User: Which surface of this HTH hxlR-type domain-containing protein does my antibody Fv cover?

Target: MIWEARRQYARMRKWLPAGKEGKVHRPTENGFATAIKMVSGKWKLDIICELGASPRRFGRLRQSIPAISEKMLTQQLRELEADGLVNRKVHPGSPAKVVYSLTESGSTLCAGAEGLCRWGEQFRCSGQPA

Starting Fv: VH: QVQLQESGPGLVKPSETLSLTCTVSGFSINNGYWHWVRQAPGKGLEWLGVINPFGVTRYNTPFTSRLTISVDTSKNQFSLKLSSVTAADTAVYYCARSVDYALDHWGQGTLVTVSS VL: EIVLTQSPDFQSVTPKEKVTITCRASQSIEYGLHWYQQKPDQSPKLLIKHVSELESGIPSRFSGSGSGTDFTLTINSLEAEDAATYYCQQYITRLLTFGQGTKLEIK

Structure prediction before any mutation:
Amino acid sequence: MIWEARRQYARMRKWLPAGKEGKVHRPTENGFATAIKMVSGKWKLDIICELGASPRRFGRLRQSIPAISEKMLTQQLRELEADGLVNRKVHPGSPAKVVYSLTESGSTLCAGAEGLCRWGEQFRCSGQPA
Amino acid sequence: QVQLQESGPGLVKPSETLSLTCTVSGFSINNGYWHWVRQAPGKGLEWLGVINPFGVTRYNTPFTSRLTISVDTSKNQFSLKLSSVTAADTAVYYCARSVDYALDHWGQGTLVTVSS
Amino acid sequence: EIVLTQSPDFQSVTPKEKVTITCRASQSIEYGLHWYQQKPDQSPKLLIKHVSELESGIPSRFSGSGSGTDFTLTINSLEAEDAATYYCQQYITRLLTFGQGTKLEIK
Repeated sequence: MIWEARRQYARMRKWLPAGKEGKVHRPTENGFATAIKMVSGKWKLDIICELGASPRRFGRLRQSIPAISEKMLTQQLRELEADGLVNRKVHPGSPAKVVYSLTESGSTLCAGAEGLCRWGEQFRCSGQPA
Repeated sequence: QVQLQESGPGLVKPSETLSLTCTVSGFSINNGYWHWVRQAPGKGLEWLGVINPFGVTRYNTPFTSRLTISVDTSKNQFSLKLSSVTAADTAVYYCARSVDYALDHWGQGTLVTVSS
Repeated sequence: EIVLTQSPDFQSVTPKEKVTITCRASQSIEYGLHWYQQKPDQSPKLLIKHVSELESGIPSRFSGSGSGTDFTLTINSLEAEDAATYYCQQYITRLLTFGQGTKLEIK
């Protein structure tokens, strides 16, 4: 619903610091700017959402995001790991297997992303916001 | 330490709505996924559904038409409503928290009996 | 829908013995499996995440293994306090299911 989307946006805006009177606060000075920066890679939200459904090996994750190249997936996972959003774990076995999963921070970001995804589907399903 | 406590009526008549609330203390409900799981007497665990702090839900398939899970972040609570109950809905109802789909904190459980 | 089938349903065991409980998924869940312990009249307690990751405070006699469709919980030298019902749980589709449970009793 567009009314619900507008209400959700208003809630998000009230979390932005206003700063000094009459000045526009830059997004880089608050949690919204930090979140946007951490997910700004082309595929990062897709990766977070897929790992939110299940831990995945590299090949499985790539299958779930068909348009991503191996090079891009490798780089995006490295960045997500460095930002503390994704774990890379080696499971013992023959052969040993590397599995990616969300950290606690990655899971909470995934929850926020699910809310944004639900909001965005209003536009895809209806063809345009009301 | 995260603590969860279920509350609500222990007796519900057939065809009515079962309503429970889980109060979360020692931790913010904004950090986690919040689940309902039930256990019929002498039976196994049955997952009912989950809600995130932003109100996004997922329900176990048999319950999609009867189950509503809601969250009230200002009260640090989430709730369950199960409509059109029958004797088959008699169970101990648990609330639980997850971060990575492992249910790492559980409430003590509350028995709800569906009886005339 | 993914069905988890545990074996055995019930086992009477002697303290200090090694106990093995299995969980079989109806389709591959890769590493998407957790184990829980439920003692009589208590809430379930998470034992093991992601097949083999022991939760903090869980004794090292507990271990988990497997992948794909076949998973095992092992108690290496059973203690009397381990008398409980054990459940496996999958989450691979964001829809959780539990196995039917395995009850362990002490002889």

Model: The heavy chain lies along the target helix spanning E104 to R118, while the light chain covers the region from C49 to R60 and the strands carrying K89, H91 and V99. Numbering is sequential along each chain. All structures and outcomes here come from computation rather than measurement.

User: Light-chain I92 rests against target S54. What would you anticipate for binding with I92->Y?

Model: A predicted decline, so the starting design stays. The mutant cannot be placed reliably, leaving no contacts to explain why.

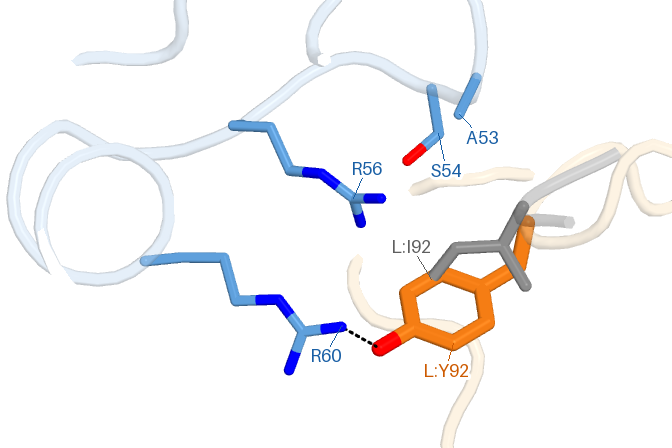
Light-chain I92->Y near target S54, R56 and R60, with the old side chain gray, the new one orange and target residues blue. The close-ups each come from a single predicted structure, whose polar contacts are dashed; only those that persist from model to model count as bonds in the text.

User: Heavy-chain V56 touches target E114 and R118, and light-chain Y91 touches target P55. Is V56->L/Y91->L likely to reinforce the interaction?

Model: No, it is predicted to stay about as is, and the pair is not kept. Heavy-chain L56 has the same partners, and light-chain L91 only grazes target A53. Heavy-chain Y101 gains contacts while heavy-chain G55 and light-chain R94 lose some, so the effects may cancel.

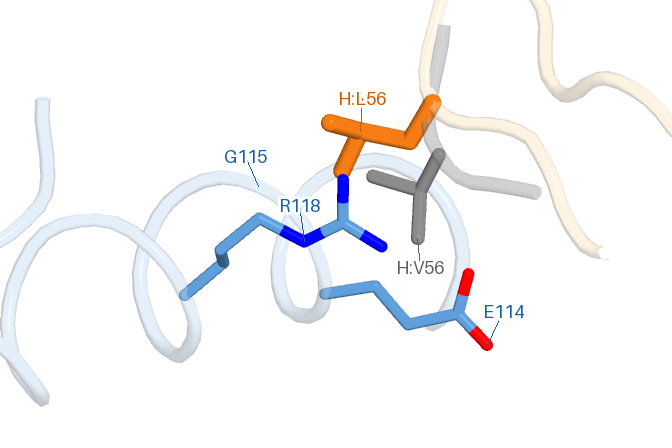
Heavy-chain V56->L beside target E114 and R118.

User: Light-chain E53 packs and forms a salt bridge with target K89. What does light-chain E53->D/Y91->L do to affinity?

Model: Raises it, in the prediction, making this the best design so far. D53 retains the bridge. Heavy-chain Y101 again reaches target L51, S101 and the L102 backbone, although light-chain R94 loses target C49 and A53. The smaller L91 may let Y101 settle closer, but neither substitution is isolated here.

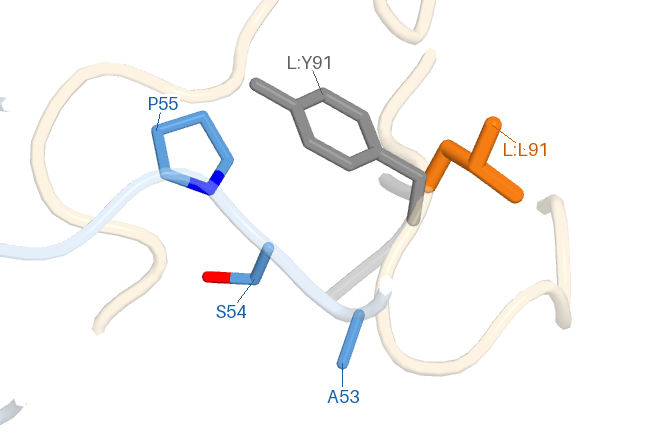
Light-chain Y91->L beside target A53, S54 and P55.

User: Heavy-chain F54 covers target A111 and G112, and light-chain Y31 covers target H91, K97 and V99. What would you expect from F54->Y/Y31->P?

Model: A large decline in predicted binding, with no dependable placement. Proline removes an aromatic surface and may distort the loop, while the added hydroxyl may crowd the target helix. Either could be responsible.

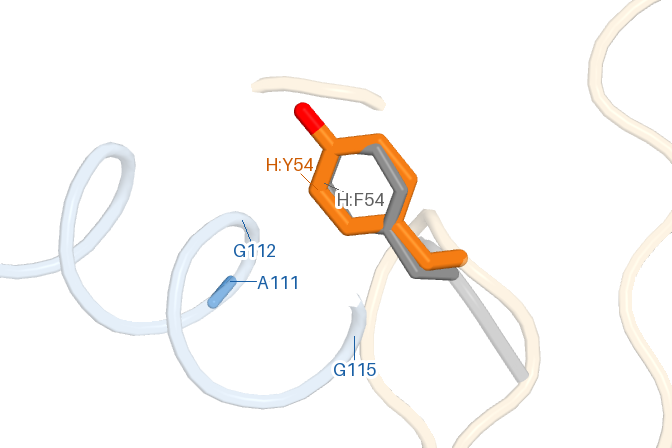
Heavy-chain F54->Y, overlaid on the earlier pose, near target A111 and G112.

User: Light-chain D53 pairs with target K89, while light-chain R94 pairs with target E114 and hydrogen-bonds to the G52 backbone. Would D53->E/R94->L strengthen the interaction?

Model: No, it is predicted to be badly undermined, and the binding arrangement is uncertain. Glutamate preserves its position's charge, whereas leucine cannot make arginine's polar bonds, so R94->L is the likelier cause.

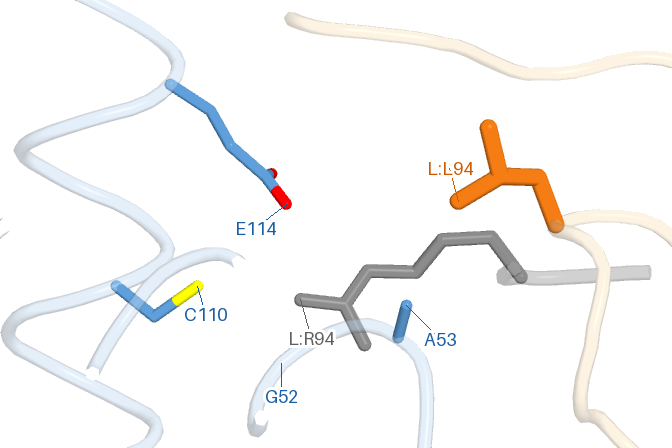
Light-chain R94->L near target G52 and E114.

User: Heavy-chain N31 touches target T108, and heavy-chain Y33 packs and hydrogen-bonds with target A111 and E114. How does N31->H/Y33->T affect affinity?

Model: It sharply reduces predicted affinity, and no trustworthy complex emerges. Threonine is probably too short to replace tyrosine's ring and hydroxyl, though H31 may contribute.

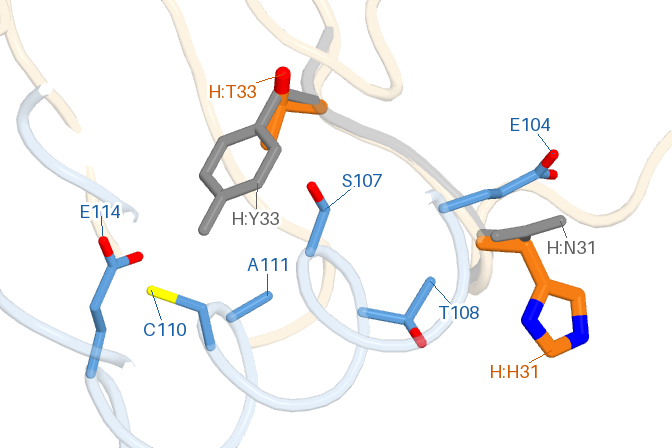
Heavy-chain N31->H/Y33->T, overlaid on the earlier pose, near target T108, A111 and E114.

User: The backbone of heavy-chain G55 hydrogen-bonds to target R118. What would you anticipate from G55->W?

Model: A decline in modelled binding. That bond survives, but the salt bridge from heavy-chain R97 to target E104 disappears. The loop may depend on glycine's flexibility, though the local contacts show no clear cause.

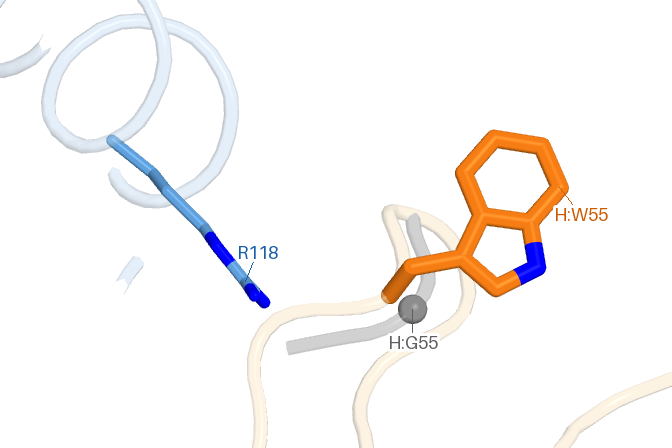
Heavy-chain G55->W beside target R118.

User: Heavy-chain F27 and N30 just brush target E104 and T108, respectively. Is F27->H/N30->I likely to reinforce binding?

Model: No, predicted binding is essentially unchanged, so neither is kept. H27 has no consistent contact, I30 still brushes T108, and heavy-chain R97 loses its bridge. Both substituted positions seem peripheral.

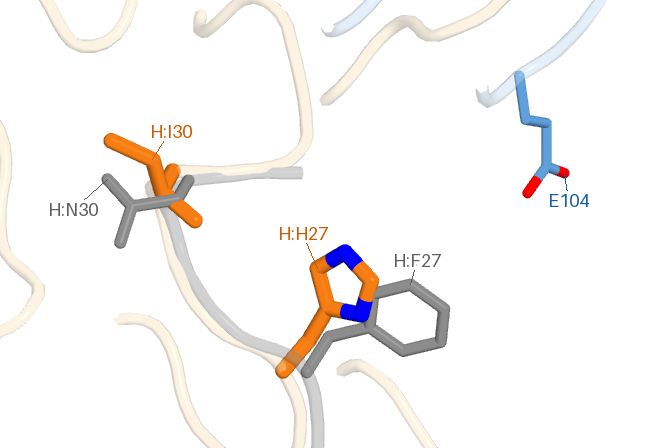
Heavy-chain F27->H/N30->I near target E104.

User: Heavy-chain Y33 holds target A111 and E114, while light-chain S52 skims target K89. What does Y33->H/S52->D do to affinity?

Model: Greatly reduces it, by the computation, leaving the Fv without a reliable position. Histidine is aromatic but may not reach tyrosine's hydrogen-bond partners. Both mutants lacking Y33 fare badly, although each carries another substitution.

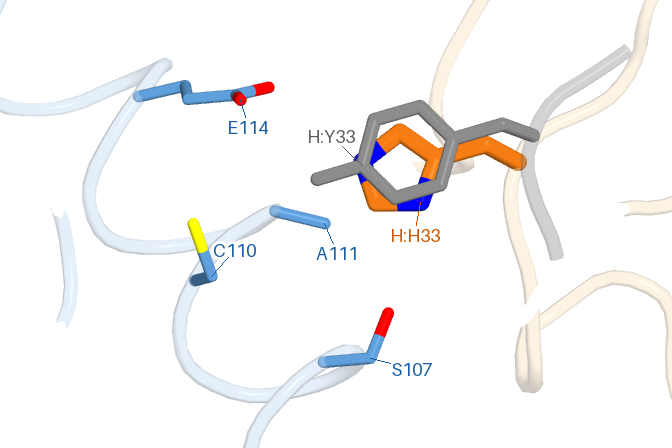
Heavy-chain Y33->H beside target A111 and E114.

User: Heavy-chain G55 bonds to target R118, and light-chain E30 now pairs with target R57. What outcome would you expect for G55->I/E30->R?

Model: A steep fall in predicted binding, with no well-defined complex. R30 would face target R56, R57 and R60, so repulsion is plausible. Replacing the glycine may add strain.

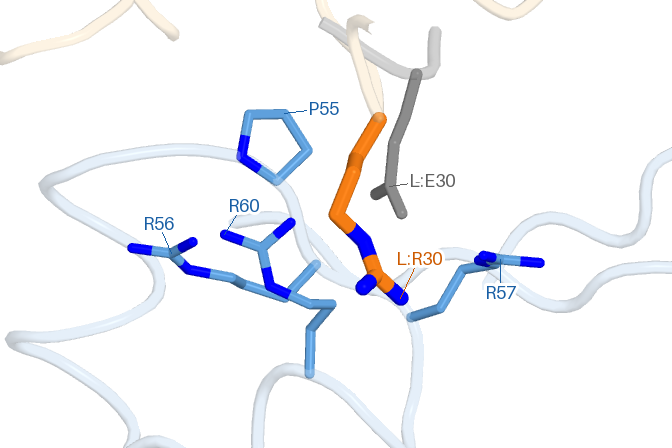
Light-chain E30->R, overlaid on the earlier pose, near target R56, R57 and R60.

User: Heavy-chain N30 grazes target T108, and light-chain R94 engages target G52 and E114. Would N30->F/R94->Q reinforce the interaction?

Model: No, it is predicted to weaken. F30 remains marginal, Q94 hardly reaches E114, and heavy-chain N31, G55 and R97 lose contacts. Removing arginine's charge and reach is the likely cause, consistent with the leucine mutant.

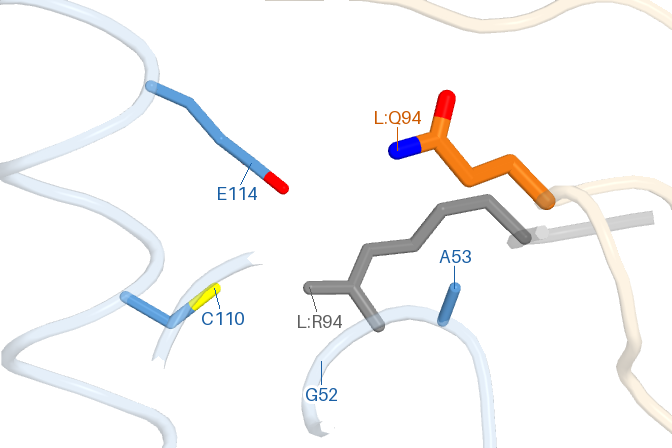
Light-chain R94->Q near target G52 and E114.

User: Heavy-chain N31 meets target T108, and light-chain I92 meets target S54. What does N31->R/I92->Y do to affinity?

Model: It raises predicted affinity, and both enter the best design so far. R31 keeps T108 and forms a salt bridge to target E104 as heavy-chain R97 loses its own. Y92 lies against target S54 and R56 and hydrogen-bonds to R56 and R60. Since I92->Y alone hurts the starting design, its value may depend on R31 or the light-chain substitutions already adopted.

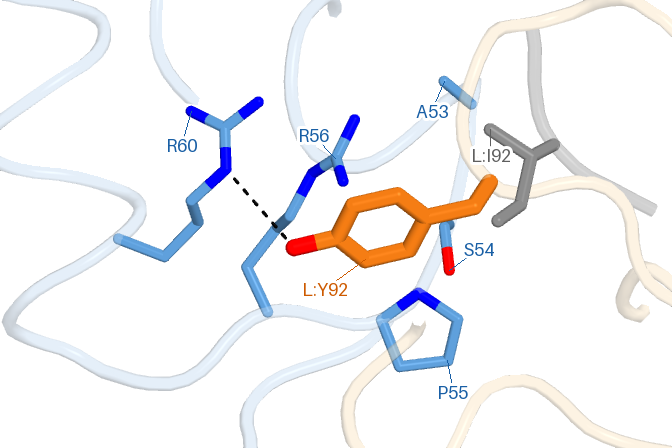
Light-chain I92->Y beside target S54, R56 and R60.

User: Heavy-chain D100 makes only glancing contact with target L102. What would you anticipate from D100->L?

Model: An improvement in predicted binding, so it is carried forward. L100 nestles against target L102, T103 and E104, although heavy-chain R31 loses its salt bridge. Leucine probably helps by adding nonpolar packing and removing a negative charge near E104.

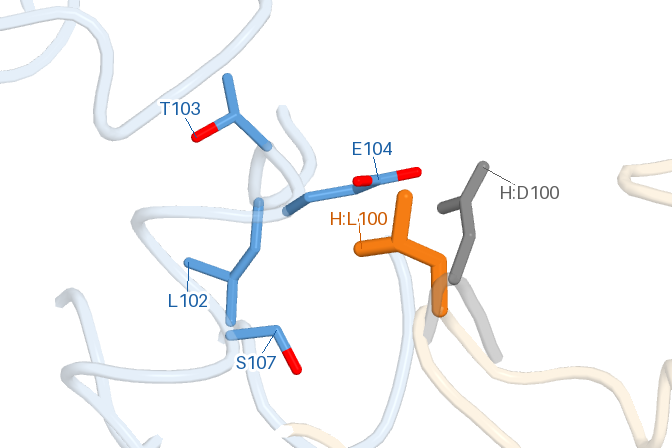
Heavy-chain D100->L beside target L102, T103 and E104.

User: Heavy-chain V56 still sits against target E114 and R118. Is V56->L alone likely to strengthen binding?

Model: No, the prediction is weaker binding, so valine stays. L56 keeps both partners, and the heavy-chain T57 backbone even gains a hydrogen bond to R118, so the contacts do not explain the decline. A similar penalty may have masked a benefit from light-chain Y91->L in their earlier pairing.

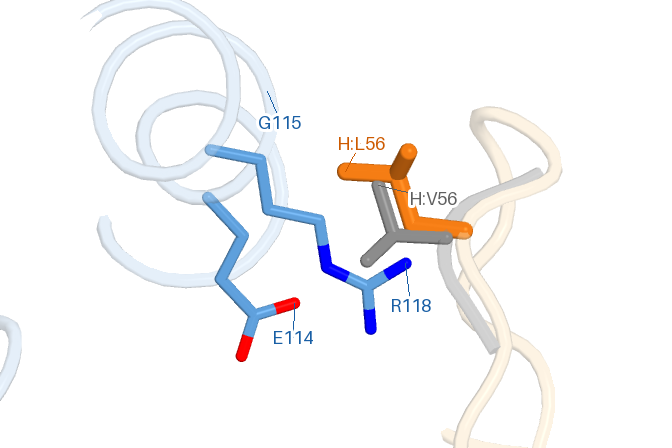
Heavy-chain V56->L near target E114, G115 and R118.

User: Light-chain D53 forms a salt bridge with target K89. What does D53->E alone do to affinity?

Model: Leaves it about the same, as modelled, and D53 is retained. Glutamate makes the same bridge, so either acid seems to serve. This points to Y91->L as the more useful part of light-chain E53->D/Y91->L.

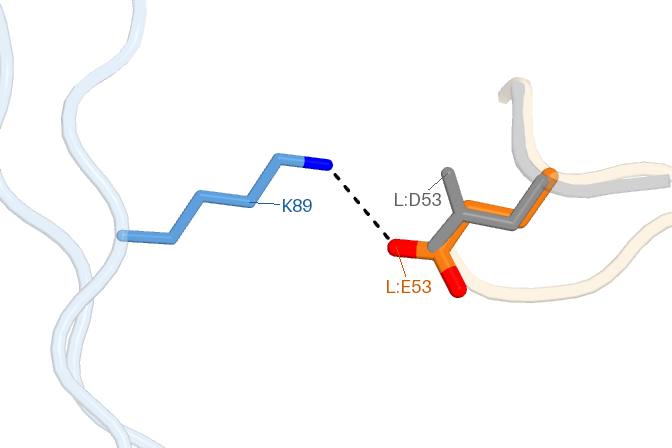
Light-chain D53->E beside target K89.

User: Light-chain S28 has no lasting target contact, while light-chain Y31 lies on target H91 and V99. What would you expect from S28->E/Y31->S?

Model: A decline in predicted binding. E28 only grazes target R60, S31 loses touch with the strands, and light-chain D53 loses its bridge to K89. The missing ring probably matters most, as the proline mutant also suggests.

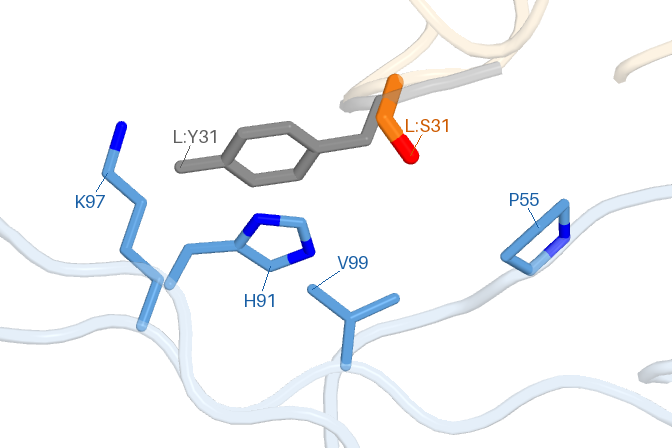
Light-chain Y31->S near target H91, K97 and V99.

User: Which design is best overall?

Model: The one carrying heavy-chain N31->R/D100->L and light-chain E53->D/Y91->L/I92->Y. It is predicted to bind far better than the start, with a confidently modelled interface.

Its sequence: VH: QVQLQESGPGLVKPSETLSLTCTVSGFSINRGYWHWVRQAPGKGLEWLGVINPFGVTRYNTPFTSRLTISVDTSKNQFSLKLSSVTAADTAVYYCARSVLYALDHWGQGTLVTVSS VL: EIVLTQSPDFQSVTPKEKVTITCRASQSIEYGLHWYQQKPDQSPKLLIKHVSDLESGIPSRFSGSGSGTDFTLTINSLEAEDAATYYCQQLYTRLLTFGQGTKLEIK

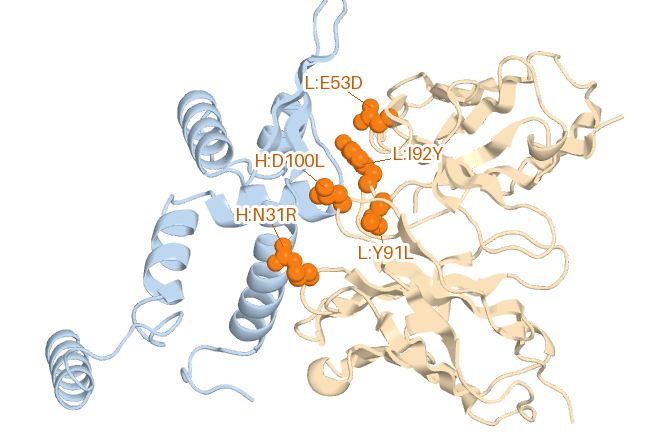
The whole final complex, with the target pale blue, the binder pale orange and side chains that differ from the start as orange spheres.

User: What does this target want from a binder?

Model: Along the target helix, the predictions favor heavy-chain Y33 for hydrogen bonds to A111 and E114, with glycine at heavy-chain 55 and compact valine at 56. Heavy-chain N52 and F54 also contact that helix. Near target L102, they favor nonpolar heavy-chain L100, flanked by V99 and Y101, which both pack and hydrogen-bond.

In the light chain, they favor acidic E30 facing the target's arginines, aromatic Y31 on its strands, and either acid at 53 opposite target K89. Light-chain L91 and Y92 suit this combination, as does long, positive R94, whose salt bridge here is to target E50 instead of E114.

They argue against shrinking heavy-chain Y33 or light-chain Y31, enlarging heavy-chain G55 or V56, reversing the charge of light-chain E30, and neutralizing light-chain R94. Only the G55 and V56 cautions rest on single substitutions; the others are inferred from pairs.